# A nanobody against a DUF2911 domain

The surface that this nanobody covered on its target, a DUF2911 domain-containing protein from Rhizobacter sp. OV335, was built from loops and neighbouring strands. It combined aromatic side chains with acidic and basic ones.

Target sequence: MVGDVRGKQVQYKLESTRVLAGKFVELHMVDVQVPPRYEARVFIGADKTGKIFAHWLDSFGPEYSVPHGEGSVTSNQIEVRIPYPGGAFRDTFVFLPSSQEWTLTIDAEKAAGEWQHFAAYRLSRP

Starting nanobody: EVQLVESGGGLVEAGGSLRLSCVASGLTFSNYIMAWFRQVPGQEREFVSHISWGGSNTYYADSVKGRFTISRDNAKNAMYLQMNELKPDDTAVYYCAAGNNVRDPDFYEDDAKFWGQGTQVTVSS

A model of the two together, with the target as the first chain:
């Protein structure tokens, strides 16, 4: 998992697993630096209508890991909005059939309907 | 209109202490991560400290760890910086800021949505 956070290059180890009786996929992201500057466990699930629910838990602690997000899936894209106090984040996962890889783009809401780039990653299989 | 007003700056001898306050109006204070920055004339603003929405998580620049303590009182719409063991190198204009920096341990100037006017801290040798 290689990309940027606000233009600064980062690299994470990424693992994807089905968890909680198959109700969620967990994405486990750990910065490759020693010690890691960042770690996240992201839980993504869908209800019977295909509505996406996401929980972004990270090393900033429990206060920064709420609320959960909601979103939707289209053919090769999952988009989730997490309405943090002070401004929402939008997480967009795109599957690229040509390379068999995912991308993750994260935008921060600057004002209603105005999004600013926060991070972008390429998600490669190990 | 959102206003952040710093106070508590002044002249102090090296080794002394000061307590800065930042009082906010015109916003829902508990929705914001609050931060202190400082600036020496002719230099870029330097991050000092930030504190989470509820106050349970605090972060410090290495140059001030162990000497400075950030706190907040959401009932009073106020944030504080207790500065102990002050050094001449701590001389600067101190600014409070309100913003959001989730998913990144760093708080950059661009994360701030609102800024105060600053309060001068001068540490004599």

Every structure and binding outcome here came from computational prediction, and none from laboratory measurement. Nanobody numbering is sequential along the chain. Each candidate was made from, and compared with, the best design up to that point, called the template.

## The contact loops, CDR2 and CDR3

The first candidate carried phenylalanine in place of Trp53 and glutamate in place of Asp104. Trp53, in CDR2, had rested against the target's Glu63, Tyr64, Tyr84 and Pro85, while Asp104, in CDR3, had formed a salt bridge with target Arg6. The predicted effect was negative. No reliable pose emerged; a smaller ring or a longer acid might have fitted less well.

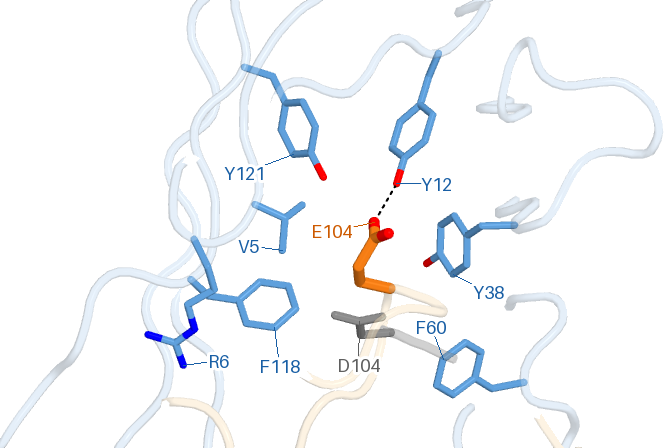
Glutamate in place of Asp104 near target Val5, Arg6 and Phe118, with the old side chain gray, the new one orange and target residues blue. In every panel, a dashed line is a polar contact in that particular model; only those that persist from model to model count as bonds in the text.

Next came phenylalanine in place of Tyr108, a CDR3 residue lying against the target's Arg6. The substitution was predicted to be tolerated, and the template stayed. The hydroxyl may have been dispensable, although the candidate's placement was uncertain.

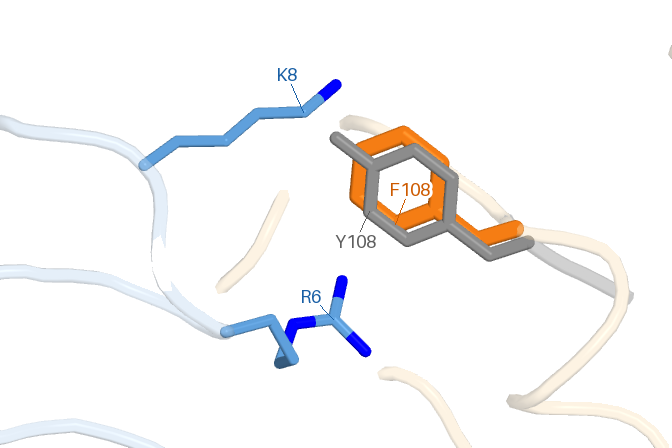
Phenylalanine in place of Tyr108, with target Arg6 and Lys8.

Histidine in place of Asn57 was paired with aspartate in place of Asn100. The former asparagine had grazed target Phe60 and Glu63, the latter target Gly86 and Gly87. This candidate underperformed in silico. It had no dependable pose, and such faint original contacts did not explain the loss.

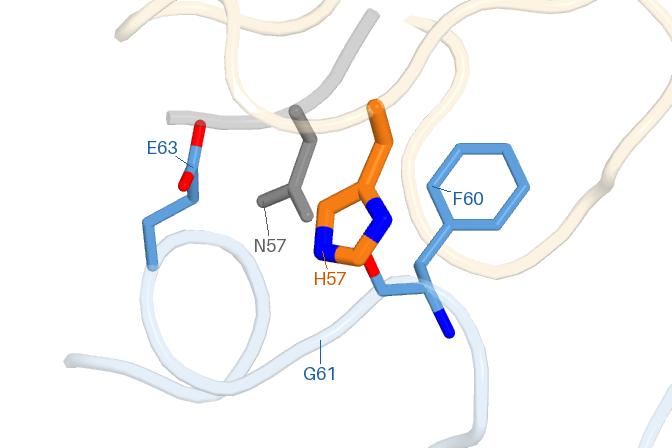
Histidine in place of Asn57, with target Phe60, Gly61 and Glu63.

Another candidate had leucine in place of Val102 and isoleucine in place of Pro105. The valine had nestled against target Tyr84 and Phe89, and the proline against target Phe60. The pair was predicted to bind more weakly. With the geometry unresolved, crowding by the larger side chains was only one possible cause.

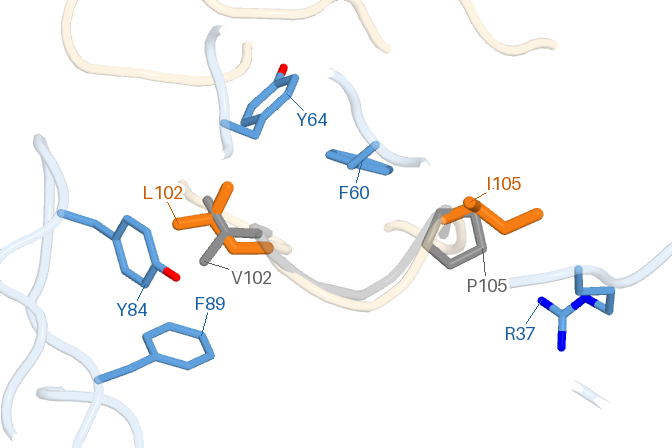
Leucine in place of Val102 and isoleucine in place of Pro105, with target Arg37, Phe60, Tyr64, Tyr84 and Phe89.

Glutamine in place of His50 altered a CDR2 residue that had only brushed the target's Tyr64. The predicted effect was neutral, and the substitution was not kept. Gln50 skimmed target Phe60 instead, suggesting a peripheral position. Elsewhere, binder Asn100 gained a hydrogen bond to the backbone of target Gly87, and binder Val102 met target Tyr64, without net benefit.

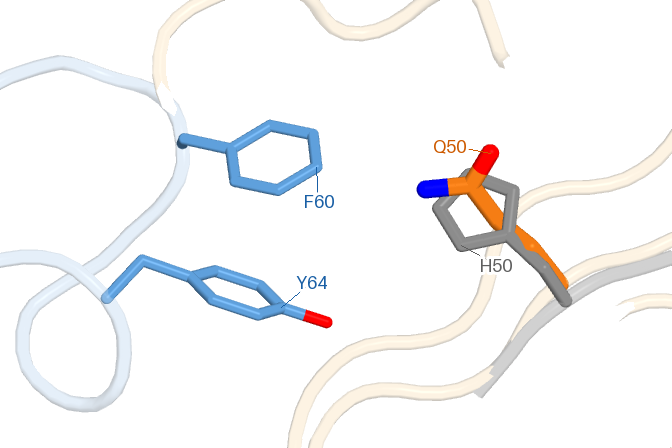
Glutamine in place of His50, with target Phe60 and Tyr64.

## The aromatic cluster and its surroundings

Tyrosine was tried in place of Arg103. This CDR3 arginine had lain among the target's Trp56, Tyr84, Phe89 and Phe118, hydrogen-bonding to Tyr84 and forming a salt bridge with target Asp91. The candidate was a poorer predicted binder and could not be placed with confidence. Tyrosine offered a ring but no positive charge, which aromatic faces and a carboxylate would both be expected to attract.

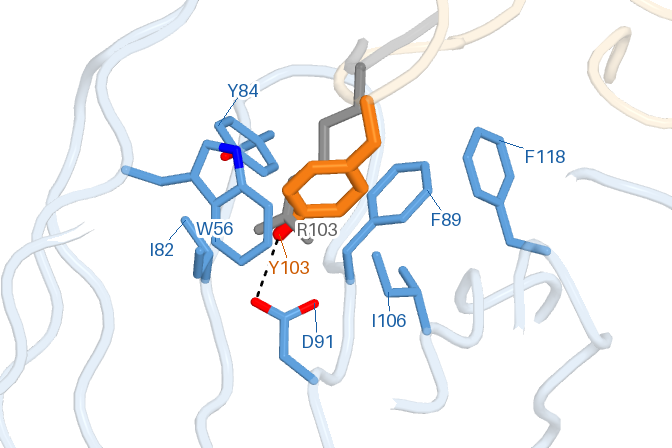
Tyrosine in place of Arg103, with target Trp56, Tyr84, Phe89, Asp91 and Phe118.

Histidine in place of Trp53 came with glutamate in place of Asp111. The tryptophan had covered target Tyr64, Tyr84 and Pro85, and the aspartate had paired with target Arg6. Together the substitutions were predicted to be damaging. No trustworthy pose resulted; histidine offers less nonpolar surface than tryptophan, but either change could have been responsible.

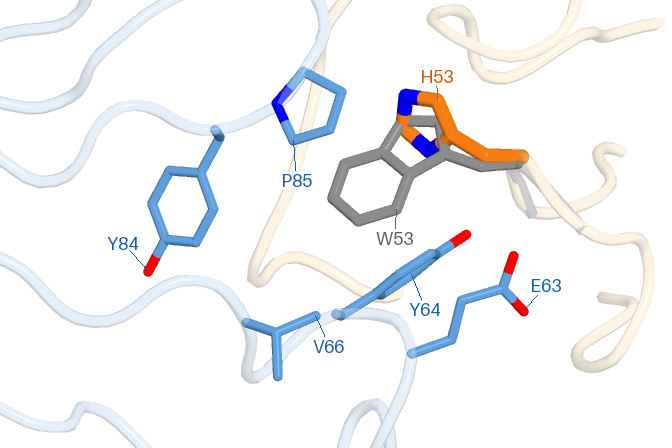
Histidine in place of Trp53, overlaid on the template's pose, with target Glu63, Tyr64, Tyr84 and Pro85.

Asparagine in place of Ser52 was combined with aspartate in place of Asn100. The serine had hydrogen-bonded to target Glu63 and touched Tyr64, whereas Asn100 had just reached target Gly86 and Gly87. Weaker binding was predicted, with no settled pose. Asp100 had now appeared in two poorer candidates, though never alone, so its role remained open.

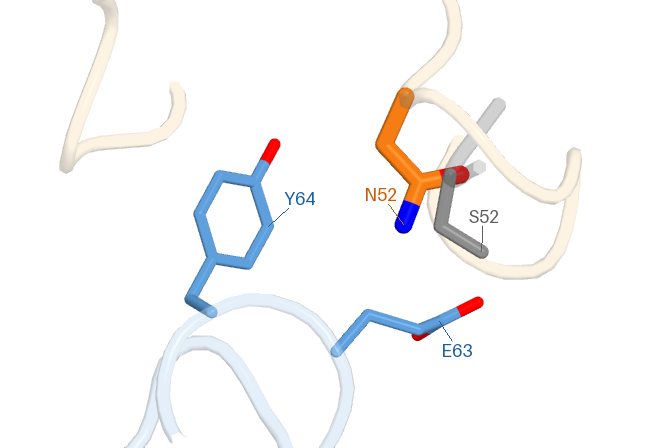
Asparagine in place of Ser52, with target Glu63 and Tyr64.

Within CDR3, glycine in place of Asn101 accompanied glutamate in place of Pro105. Both original residues had met the target's Phe60, the asparagine only lightly. The candidate outperformed in silico and became the template. Gly101 made a backbone-to-backbone hydrogen bond with target Gly86, and Glu105 a salt bridge with target Arg37. Binder Arg103 traded its contacts with target Asp91 and Phe118 for one with Tyr64, which binder Ile33 no longer touched. Glycine's flexibility and the new charge pair may each have helped, but their shares could not be separated.

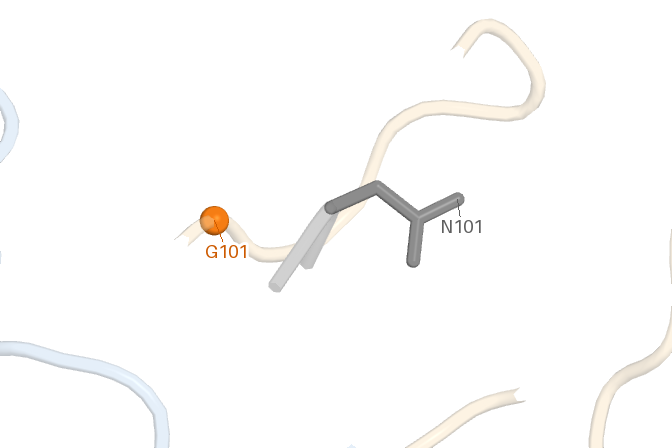
Glycine in place of Asn101, with no target residue near enough to be drawn.

## CDR1 and the margins

Isoleucine in place of Asn31 changed a CDR1 residue that had leaned on target Pro85 and shared a backbone hydrogen bond with target Gly86. The predicted effect was strongly negative. The complex could not be modelled reliably, but a branched, nonpolar side chain may have suited this close approach poorly.

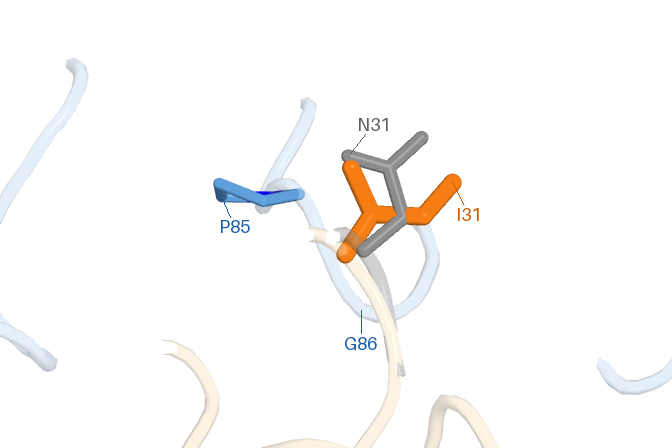
Isoleucine in place of Asn31, overlaid on the template's pose, with target Pro85 and Gly86.

Leucine was then put in place of Asp110, a CDR3 residue in marginal contact with the target's Lys110. It was predicted to bind more weakly. No clear pose was available, though removing an acid near a lysine could have cost some electrostatic attraction.

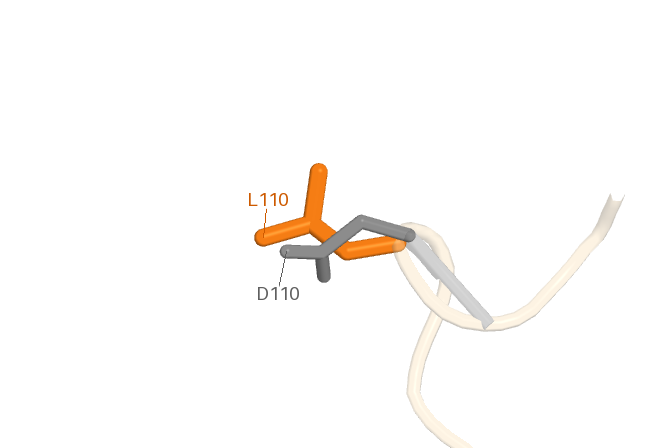
Leucine in place of Asp110, overlaid on the template's pose, with no target residue close enough to show.

## Around the target's Phe60, Glu63 and Tyr64

One candidate had asparagine in place of Arg103, which now sat among target Phe60, Tyr64, Tyr84 and Phe89 and still hydrogen-bonded to Tyr84. It was a much poorer predicted binder, and its position on the target was doubtful. A short, neutral amide presumably supplied neither the reach nor the charge.

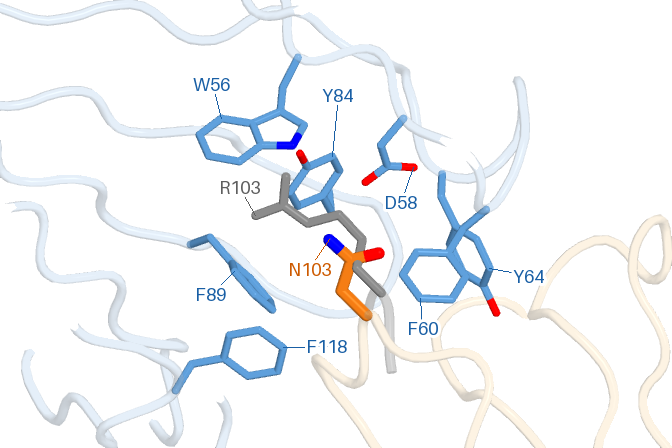
Asparagine in place of Arg103, with target Asp58, Phe60, Tyr64, Tyr84 and Phe89.

Tyrosine in place of Gly55 added a ring where CDR2 had passed lightly over the target's Glu63. The substitution was predicted to be damaging. No credible pose showed why, although glycine permits backbone angles that tyrosine disfavors, and the turn may have needed them.

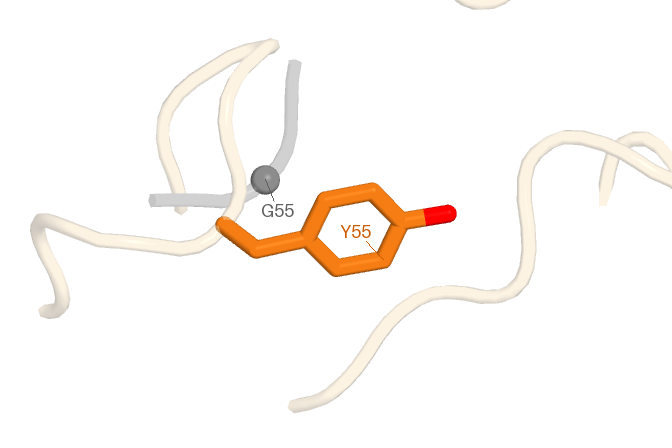
Tyrosine in place of Gly55, with no target residue within drawing range.

Arginine in place of Trp53 was tested with isoleucine in place of Arg103. The tryptophan had spanned target Glu63, Tyr64 and Tyr84 through Gly86, and the original arginine had occupied the aromatic cluster. This candidate underperformed severely in silico and lacked a convincing pose. Broad ring packing and a positive charge at 103 were given up together, so neither loss could be singled out.

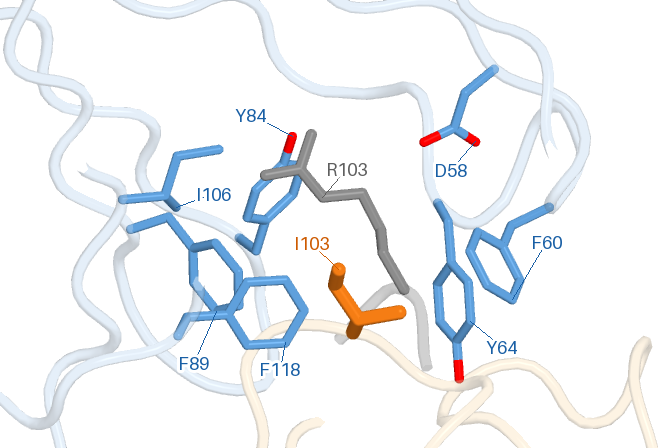
Isoleucine in place of Arg103, overlaid on the template's pose, with target Asp58, Phe60, Tyr64, Tyr84 and Phe89.

Methionine in place of Arg103 put a long, uncharged chain at the position that had contacted the target's rings and bonded to its Tyr84. The candidate was predicted to bind far more weakly. Its pose was uncertain, but the result suggested that length and nonpolar surface were insufficient here.

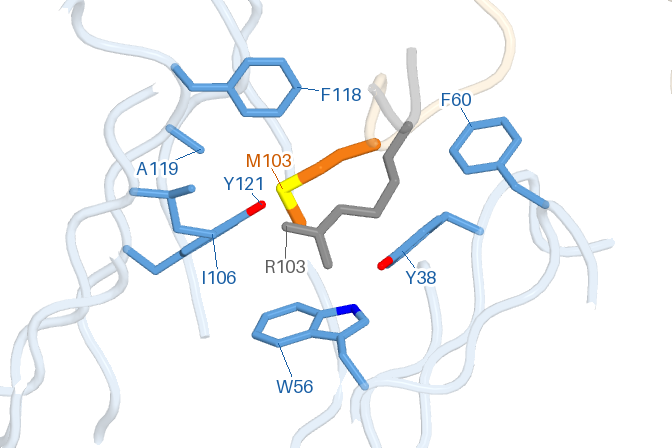
Methionine in place of Arg103, with target Trp56, Phe60, Ile106 and Phe118.

Lysine in place of Arg103 put an ammonium tip on the side chain that had met target Phe60, Tyr64, Tyr84 and Phe89. The predicted effect was strongly positive, making this the new template. Lys103 kept those contacts and the Tyr84 hydrogen bond, and added a salt bridge with target Asp58 and a hydrogen bond to the backbone of target Tyr64. The backbone of binder Gly55 also bonded to target Glu63. Since every neutral replacement had appeared in a poorer candidate, the site seemed to need a cation, and lysine's compact tip probably reached Asp58 more readily than arginine's broad one.

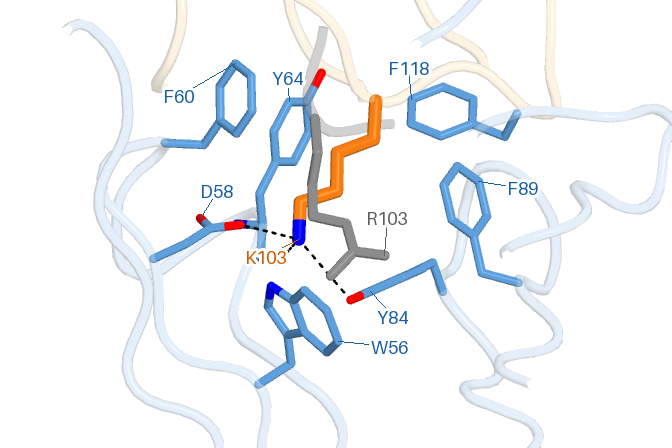
Lysine in place of Arg103, with target Trp56, Asp58, Phe60, Tyr64, Tyr84 and Phe89.

## The target loop from Pro85 to Gly87

Aspartate in place of Asn31 introduced a charge where CDR1 had pressed on the target's Pro85. The result was a poorer predicted binder. Asp31 hardly reached target Pro85 and Gly86, binder Gly55 lost its bond to target Glu63, and binder Lys103 stopped packing against target Tyr84. Taken with the isoleucine result, this suggested a preference for a small, polar, neutral side chain.

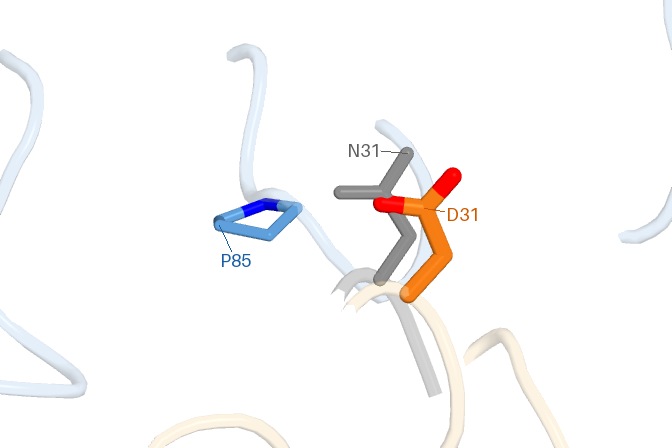
Aspartate in place of Asn31, with target Pro85.

Arginine was tried in place of Asn100, whose backbone had been hydrogen-bonding to the target's Lys110. The substitution was predicted to be advantageous and was kept. Arg100 retained that bond, lay along target Gly86 and Gly87, and hydrogen-bonded to the backbone of target Pro85. Binder Trp53, Gly101 and Val102 gained hydrogen bonds to target Glu63, Lys110 and Tyr64, respectively, while binder Gly55 and Lys103 lost those involving backbone atoms. A long hydrogen-bond donor plausibly suited this glycine-rich loop, whose carbonyls an aspartate could not have served.

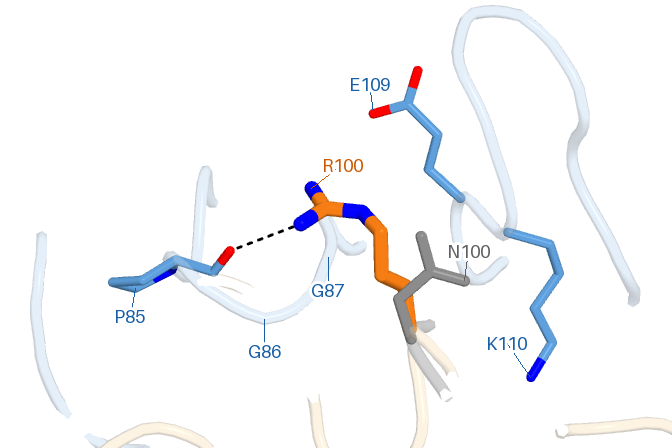
Arginine in place of Asn100, with target Pro85, Gly86, Gly87, Glu109 and Lys110.

## The interface as a whole

The best design overall combined Arg100, Gly101, Lys103 and Glu105, all in CDR3. It was predicted to bind far more tightly than the starting nanobody, and its interface was modelled with confidence.

Final nanobody: EVQLVESGGGLVEAGGSLRLSCVASGLTFSNYIMAWFRQVPGQEREFVSHISWGGSNTYYADSVKGRFTISRDNAKNAMYLQMNELKPDDTAVYYCAAGRGVKDEDFYEDDAKFWGQGTQVTVSS

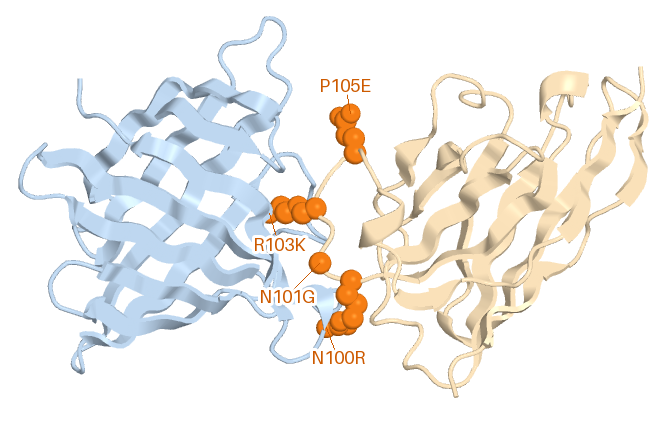
The whole final complex, with the target pale blue, the binder pale orange and the side chains that differ from the start as orange spheres.

Above all, the predictions favored a cation at binder position 103, preferably lysine, set among the target's rings and paired with its Asp58. Along the target's Pro85 to Gly87 loop, they favored neutral Asn31 and the long donor Arg100. Gly101 also bonded to that loop, though its benefit was seen only together with Glu105.

CDR2 held the target's Glu63 through Ser52, Ser56 and backbone hydrogen bonds, with Trp53 supplying a broad ring, although Trp53 was never varied alone. On the basic side, binder Asp104, Glu105, Asp106 and Asp111 complemented target Arg6, Lys8, Arg37 and Lys110.

The predictions argued against neutral residues at binder position 103, isoleucine or aspartate at 31, tyrosine at 55 and leucine at 110. Glutamine at 50 and, less certainly, phenylalanine at 108 were tolerated but offered no predicted gain.